Target, a protein adenylyltransferase from Methanobrevibacter: MIQVSPDEMEIIINIIQKHAKNCKVLIFGSRLKGNNKKFSDLDLAFICNEGLGLKRRINLDIKFEESDLPYKVDVVDYNEASKEFKKIIDEKNKKIWDNSG

Starting nanobody: QVQLVESGGGLVQAGGSLRLSCAASGFTLSNNFVWWYRQAPGKEREWVAAIYVKVGTTWYADSVKGRFTISRDNAKNTVYLQMNSLKPEDTAVYYCNVLVIPSSGTLETYWGQGTQVTVSA

Here is the predicted structure of the unmutated complex.
């Protein structure tokens, strides 16, 4: 279950479509389970052709921080995550964006 | 012309079921987000269910989880809301809303006109 309101999703998707071309984006962590506190972080994993890369990761961090979202967004570059962290993400996630094709 | 048309509303007794449809014309739903909202008289509009049509990811408000199921039929360019175990508090006008996700440009939203659901005790 995803605990992100439609207005919040519109903000998130607007940032992703502008700044993260050729990526799949997954929600994982506390917000996936629906038992999060109202203002806990939102965890997003980015799986991109050729990797997300540091430049895009920093720009995404800035854009999410500048946005009207009521929580912090943690941006994870899946390609650079450890095998252990990838396993955590892969075990339980929901895909909210797929423009990798 | 872009248009969303809801259908399938009606009067039903508590415990009953209805299936709402949201049919799109003038664009395809297959790459977009679709929300079902509802609004009871004198109350603020609230979302109840959503689907990212491209991959089929769904999510639900706590008040309807386990009772409502959102689904898609891409061949008919239609999203459905199956409502089971209906309660009087589900009485509302139900709207579909589409967030259109362009490859570039500005996100746009479209609303349907709504379909009435009335649940009697």
């Amino acid at each position: 279950m995803i605990q992100v309101s439609p207005d919040e999703m519109e903000i998130i998707i607007n940032i992703i479509q502008k700044h993260a071309k050729n990526c799949k984006v997954l929600i994982f962590g506390s917000r996936l389970k629906g038992n999060n506190k109202k203002f806990s972080d939102l965890d997003l994993a980015f799986i991109c052709n050729e990797g997300l890369g540091l430049k895009r990761r920093i720009n995404l961090d800035i854009k999410f921080e500048e946005s009207d979202l009521p929580y912090k967004v943690d941006v994870v570059d899946y390609n650079e995550a450890s095998k252990e962290f990838k396993k955590i993400i892969d075990e339980k996630n929901k895909k909210i964006w797929d423009n990798s094709g | 012309q872009v248009q969303l048309v809801e259908s399938g509303g009606g009067l039903v007794q508590a415990g009953g079921s209805l299936r709402l449809s949201c049919a799109a014309s003038g664009f395809t739903l297959s790459n977009n987000f679709v929300w079902w909202y509802r609004q009871a008289p004198g109350k603020e509009r609230e979302w109840v269910a959503a689907i990212y049509v491209k991959v089929g990811t769904t999510w639900y408000a706590d008040s309807v989880k386990g009772r409502f199921t959102i689904s898609r039929d891409n061949a008919k360019n239609t999203v459905y809301l199956q409502m089971n175990s209906l309660k009087p508090e589900d009485t509302a006008v139900y709207y579909c809303n589409v967030l259109v996700i362009p490859s570039s440009g500005t996100l746009e939203t479209y609303w349907g006109q709504g379909t009435q659901v009335t649940v009697s005790a």

The site spans the target's N-terminal loop, the helix carrying P6, M9, E10, I13 and N14, and the strand from K94 to D98. The nanobody starts with CDR2 along the strand, while CDR1, CDR3 and part of the framework meet the helix. Numbering runs sequentially along each chain and follows no antibody scheme.

All structures and changes in binding are computed by a model, with nothing measured. Each round edits the binder's best design so far, called the baseline.

## Round 1: positions 33 and 100

The swaps are F to Y at position 33 in CDR1 and V to R at position 100 in CDR3. F33 rests on target I13, while V100 has no steady contact.

The predicted effect is strongly positive, and both swaps carry forward. Y33 keeps I13, adds M9 and hydrogen-bonds to the target's I96 backbone, and binder P102 gains a backbone bond to target Q17. R100 makes no steady contact, so tyrosine's link between helix and strand is the likelier cause, though it is not tested alone.

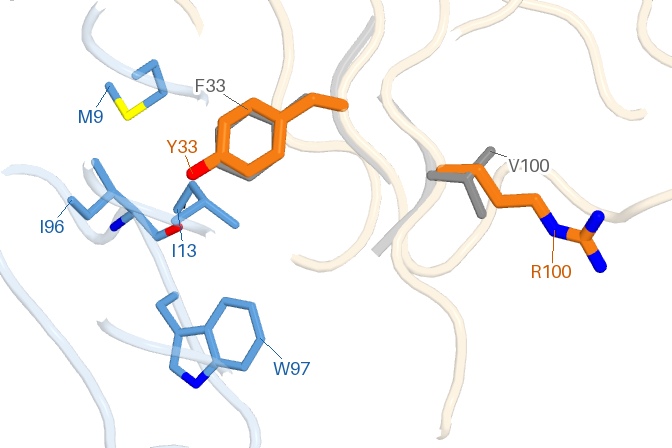
F to Y at position 33 and V to R at position 100 near target M9, I13, I96 and W97, with old side chains gray, new ones orange and the target blue. Only one of the repeated predictions is pictured each time, with dashes for its possible hydrogen bonds; the text follows the consensus of the predictions, so the two can differ.

## Round 2: positions 52, 55 and 109

CDR2 takes Y to A at position 52 and V to Y at position 55, and CDR3 takes T to I at position 109. Y52 lies against target I96 and W97 and bonds to the D98 backbone. V55 touches K95, and T109 grazes E10.

The variant ranks better and becomes the baseline. Y55 covers target K95 through D98 and bonds to the D98 backbone, apparently taking over from Y52, while A52 only brushes K95. I109 meets P6, D7 and E10. Elsewhere, binder W35 bonds to the V4 backbone, W59 reaches K94 and N97 reaches P6, while W47 leaves P6 and K54 loses its hold on D98. No single swap can take the credit.

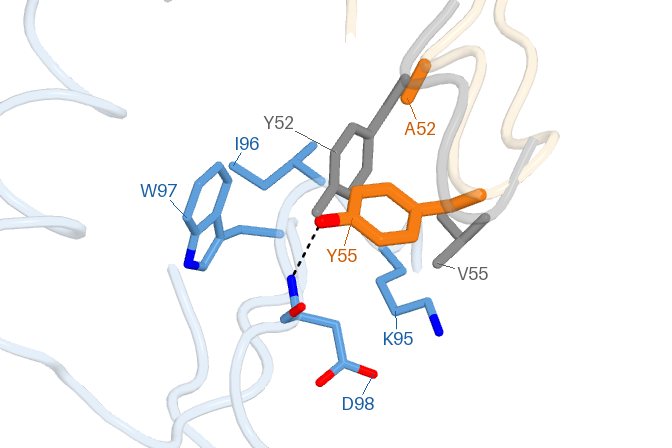
V to Y at position 55 and Y to A at position 52 beside target K95 through D98.

## Round 3: positions 33, 54 and 109

This round tries Y to I at position 33, K to S at position 54 and I to L at position 109. Y33 links target M9, I13 and I96, K54 skims D98, and I109 covers P6, D7 and E10.

The calculation strongly disfavors the variant and yields no reliable pose. Isoleucine cannot supply tyrosine's hydrogen bond, which is one plausible cause among the three changes.

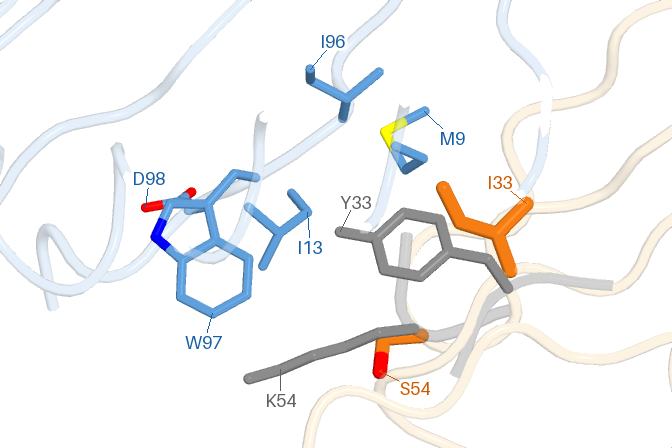
Y to I at position 33 and K to S at position 54, laid onto the baseline pose near target M9, I13, I96 and D98.

## Round 4: positions 31, 52 and 55

The swaps are N to T at position 31, A to F at position 52 and Y to V at position 55. N31, in CDR1, has no steady contact, A52 brushes target K95, and Y55 spans K95 through D98.

This ranks far worse. T31 stays clear of the target, F52 reaches M9 and I96, and V55 loses both I96 and the D98 bond. Binder T57 also stops packing on K95. New bonds from binder K54 to D98 and G105 to Q17 do not compensate, perhaps because neither tyrosine now lies on the strand.

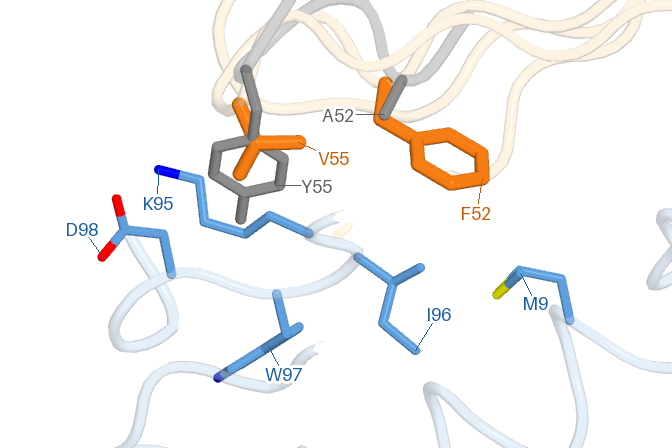
Y to V at position 55 and A to F at position 52 near target M9 and K95 through D98.

## Round 5: positions 33, 57 and 59

Y to V at position 33 comes with two CDR2 swaps, T to W at position 57 and W to F at position 59. Y33 bridges helix and strand. T57 touches target K94 and K95 and bonds to the K95 backbone, and W59 lies on K94 and I96.

The predicted effect is strongly negative, and the model cannot place the binder confidently. Losing Y33's bond, crowding position 57 and shrinking the ring at 59 could each contribute.

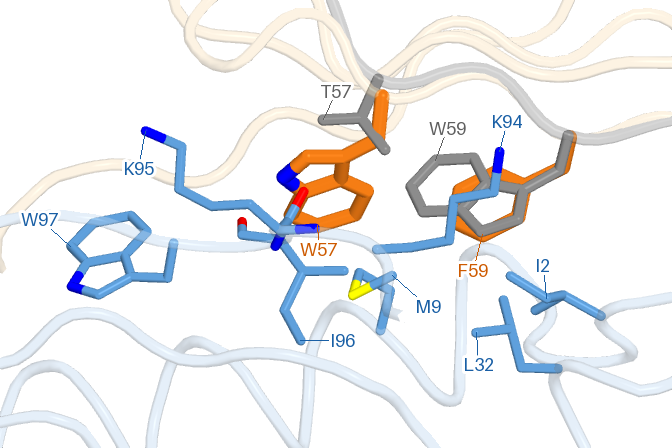
T to W at position 57 and W to F at position 59, laid onto the baseline pose near target M9 and K94 through W97.

## Round 6: position 102

The only swap is P to L at position 102 in CDR3, where the proline has no steady target contact in the baseline.

The calculation favors it, and L102 joins the baseline. The leucine has no steady contact either, but binder G105 gains a backbone bond to target Q17. Removing proline's backbone restraint may let the loop settle differently.

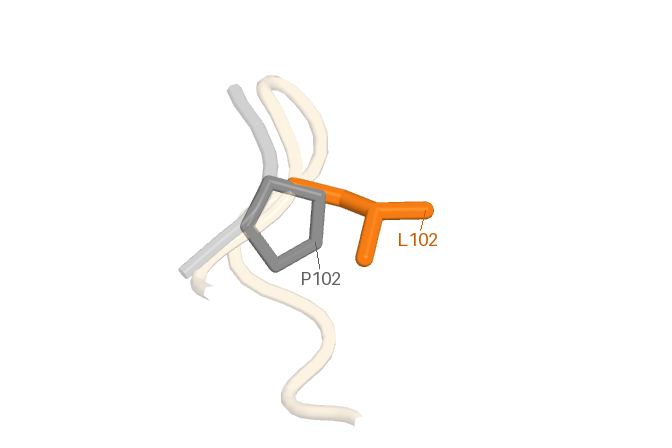
P to L at position 102, with no target residue close enough to be drawn.

## Round 7: positions 58, 99 and 101

Here the swaps are T to V at position 58, L to G at position 99 and I to R at position 101. T58 bonds through its backbone to target K94, L99 sits on M9 and E10, and I101 lightly touches I13, Q17 and W97.

The variant ranks far worse, with no dependable pose. Glycine removes a side chain from the helix face and arginine brings charge to a largely nonpolar patch, so either may be costly.

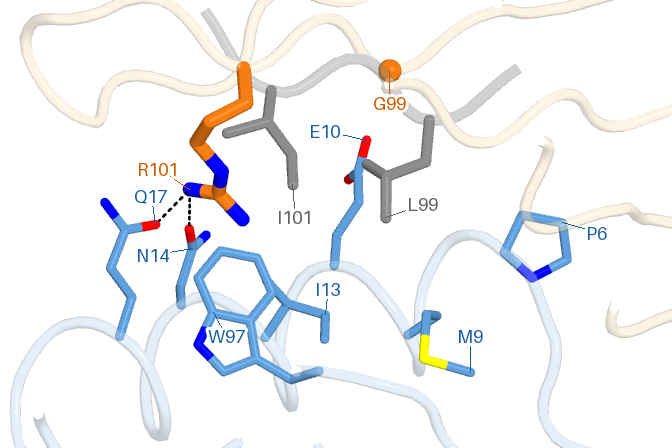
I to R at position 101 and L to G at position 99 near target M9, E10, I13, Q17 and W97.

## Round 8: positions 97, 99 and 105

CDR3 takes N to Q at position 97, L to Y at position 99 and G to S at position 105. Binder N97 touches target P6, L99 covers M9 and E10, and G105 bonds to Q17.

The result is heavily disfavored by the calculation, and its binding mode is uncertain. All three residues grow, so crowding against the helix is a possible reason.

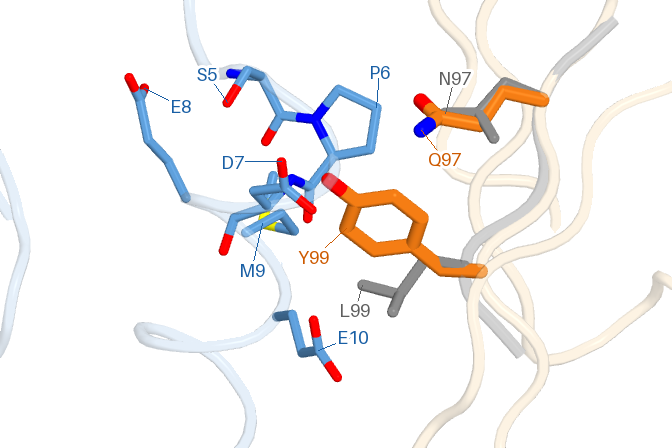
L to Y at position 99 and N to Q at position 97, laid onto the baseline pose near target S5 through E10.

## Round 9: positions 54, 55 and 101

The swaps are K to T at position 54, Y to F at position 55 and I to V at position 101. K54 grazes target D98, Y55 covers the strand and bonds to D98, and I101 skims I13, Q17 and W97.

The predicted effect is negative. T54 has no steady contact, and V101 packs only on W97. F55 keeps tyrosine's packing but loses its hydrogen bond, suggesting that the hydroxyl matters, although the other swaps may share the cost.

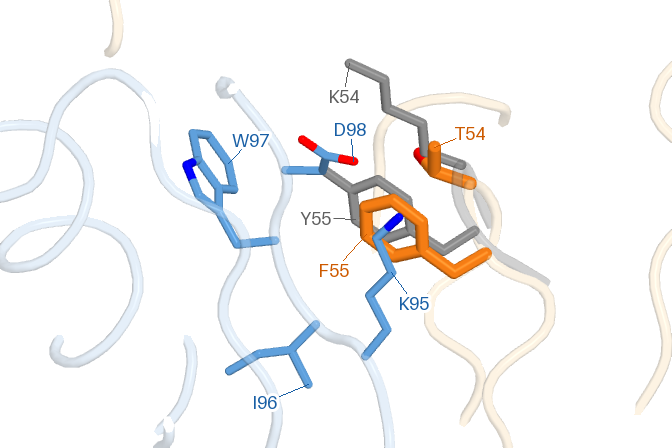
Y to F at position 55 and K to T at position 54 beside target K95 through D98.

## Round 10: positions 33, 55 and 105

This round combines Y to V at position 33, Y to E at position 55 and G to D at position 105. The tyrosines bond to the target backbone at I96 and D98 respectively, and G105 bonds to Q17.

It ranks far worse, and no trustworthy pose emerges. Removing both rings probably costs packing as well as bonds, and E55 may be repelled by target D98.

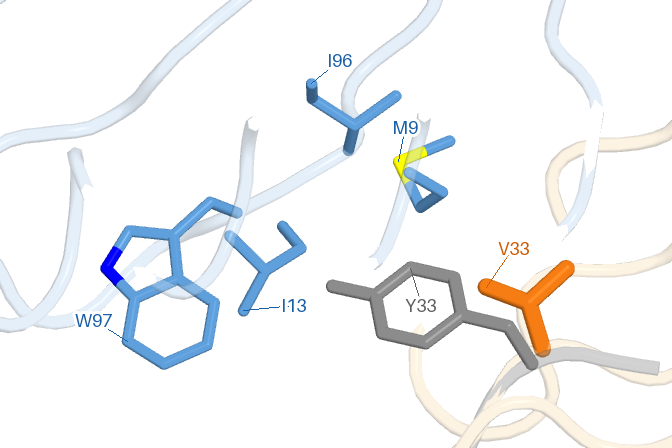
Y to V at position 33, laid onto the baseline pose near target M9, I13, I96 and W97.

## Round 11: position 55

The single swap is Y to R at position 55, replacing the ring that lies across target K95 through D98.

The calculation strongly disfavors it and finds no convincing pose. Arginine can donate hydrogen bonds, so that ability alone seems insufficient. It lacks an aromatic ring, and its charge may sit poorly beside target K95.

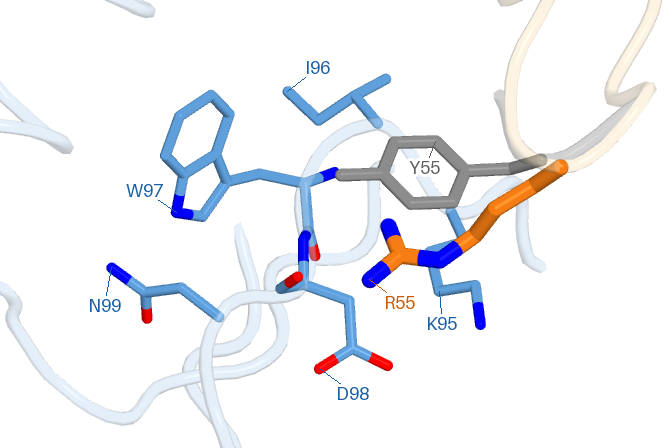
Y to R at position 55, laid onto the baseline pose near target K95 through N99.

## Round 12: positions 54 and 108

The swaps are K to A at position 54 and E to R at position 108. K54 only brushes target D98, and E108, in CDR3, has no steady contact.

The predicted effect is about neutral, and the baseline stays. Neither new residue engages the target steadily, which probably explains the tolerance even for a charge reversal.

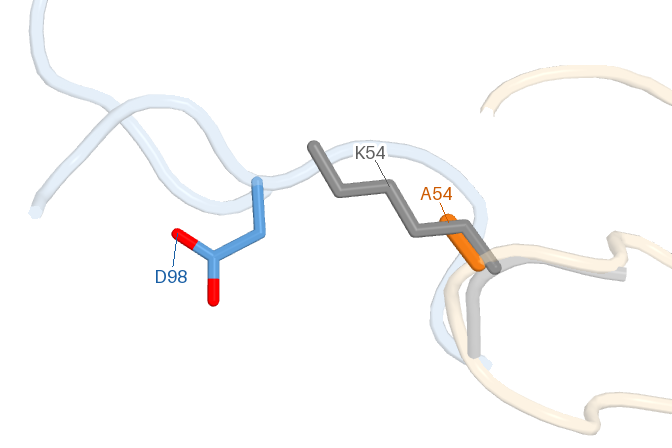
K to A at position 54 beside target D98.

## Round 13: positions 57 and 107

T to F at position 57 is paired with L to K at position 107. T57 holds target K94 and K95, while L107, in CDR3, lies across E10, I13 and N14.

The pair ranks far worse and leaves the pose unresolved. A ring may be too bulky against the strand, or lysine may cover I13 poorly despite the nearby acidic E10.

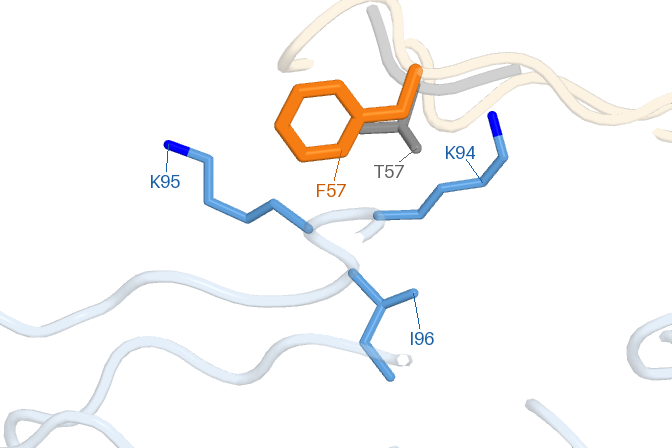
T to F at position 57, laid onto the baseline pose near target K94, K95 and I96.

## Round 14: position 33

The one swap is Y to M at position 33. The tyrosine packs against target M9 and I13 and bonds to the I96 backbone.

The predicted effect is strongly negative. M33 touches M9, I13 and I96 but makes no hydrogen bond. Hydrophobic contact alone appears inadequate here, though the ring and the bond are lost together.

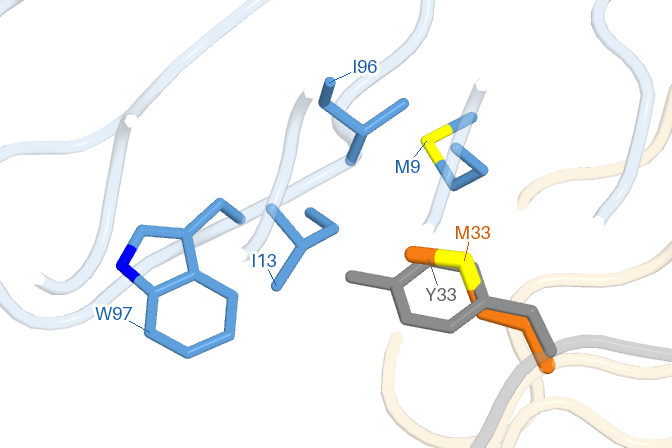
Y to M at position 33 near target M9, I13, I96 and W97.

## Round 15: positions 55, 59 and 99

The swaps are Y to R at position 55, W to R at position 59 and L to G at position 99. Y55 and W59 cover the target strand, and L99 rests on M9 and E10.

The calculation strongly disfavors the set and settles on no clear pose. R55 does this alone in round 11, so little can be inferred about the other two.

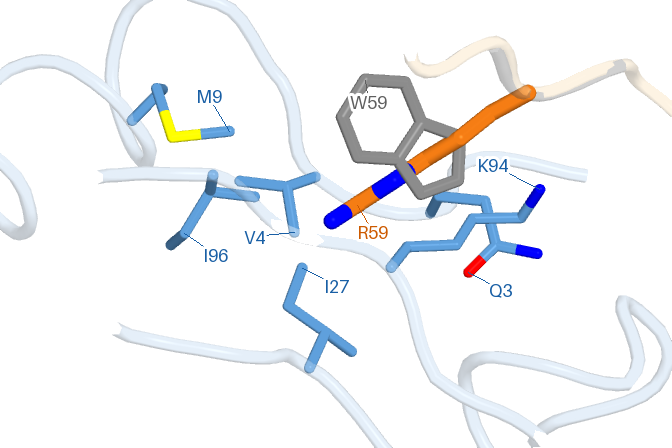
W to R at position 59, laid onto the baseline pose near target V4, M9, I27, K94 and I96.

## Round 16: positions 33, 105 and 107

This round makes Y to V at position 33, G to A at position 105 and L to N at position 107. Y33 contacts target M9, I13 and I96, G105 bonds to Q17, and L107 covers E10, I13 and N14.

The variant ranks far worse, without a reliable pose. Valine offers neither ring nor side-chain bond, and polar N107 may further weaken the packing on I13.

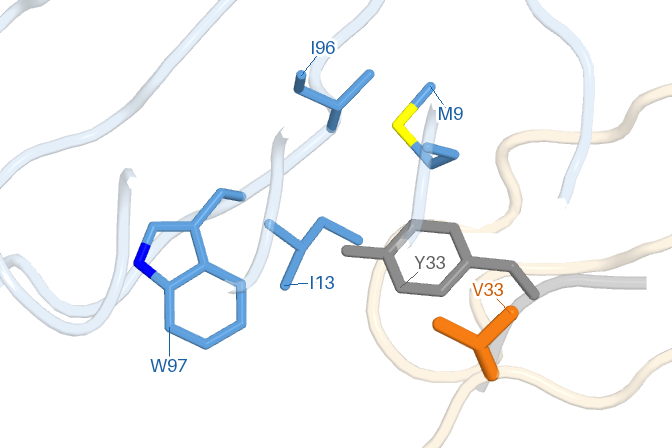
Y to V at position 33 near target M9, I13, I96 and W97.

## Round 17: position 33

The swap is Y to W at position 33, where tyrosine joins target M9 and I13 to the I96 backbone.

It ranks about the same, so Y33 stays. W33 keeps M9, I13 and the I96 bond, and adds target W97. Its indole NH presumably stands in for the hydroxyl, supporting a preference for a ring with a hydrogen-bond donor.

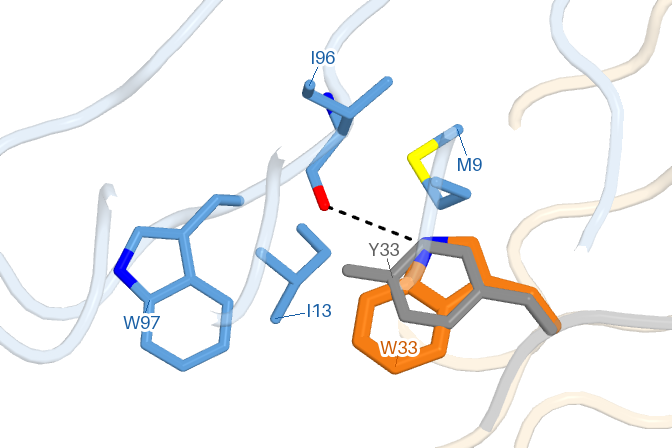
Y to W at position 33 near target M9, I13, I96 and W97.

## The resulting design

The best design is the baseline from round 6, carrying Y33, A52, Y55, R100, L102 and I109. It ranks far better than the start, and its interface is predicted with confidence.

Final sequence: QVQLVESGGGLVQAGGSLRLSCAASGFTLSNNYVWWYRQAPGKEREWVAAIAVKYGTTWYADSVKGRFTISRDNAKNTVYLQMNSLKPEDTAVYYCNVLRILSSGTLEIYWGQGTQVTVSA

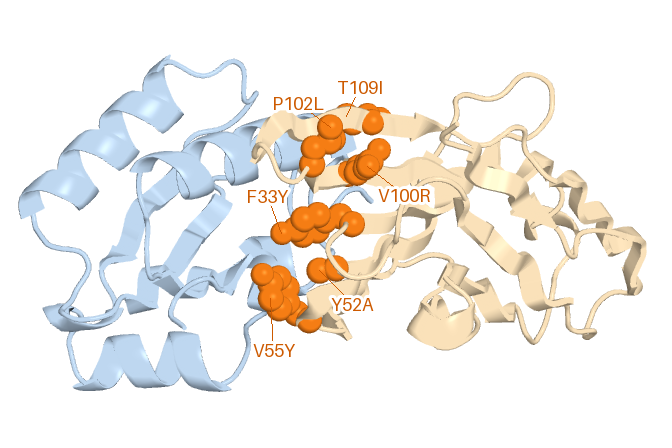
The whole final complex, with the target pale blue, the binder pale orange and side chains that differ from the start as orange spheres.

## What the predictions favor

The clearest preference is for aromatic side chains that also bond to the target strand's backbone. Binder position 33 favors tyrosine or tryptophan, covering M9 and I13 while bonding to I96. Position 55 favors tyrosine, lying across K95 through D98 and bonding to D98, with a small alanine nearby at 52.

Binder T57, T58 and W59 hold the rest of the strand. On the helix, W35, Y37 and N97 surround P6, and the aliphatic L99, L107 and I109 cover P6 to N14. W35 and W47 meet the N-terminal loop. These assignments rest on modelled contacts and, at most, combined swaps, so they are less certain.

CDR3 does better with leucine than proline at 102, possibly by helping G105 reach target Q17, while positions 54 and 108 appear tolerant. The predictions argue against aliphatic residues at 33 and arginine at 55. More tentatively, they argue against losing the hydroxyl at 55, placing bulky rings at 57, enlarging G105, or giving up the leucines at 99 and 107.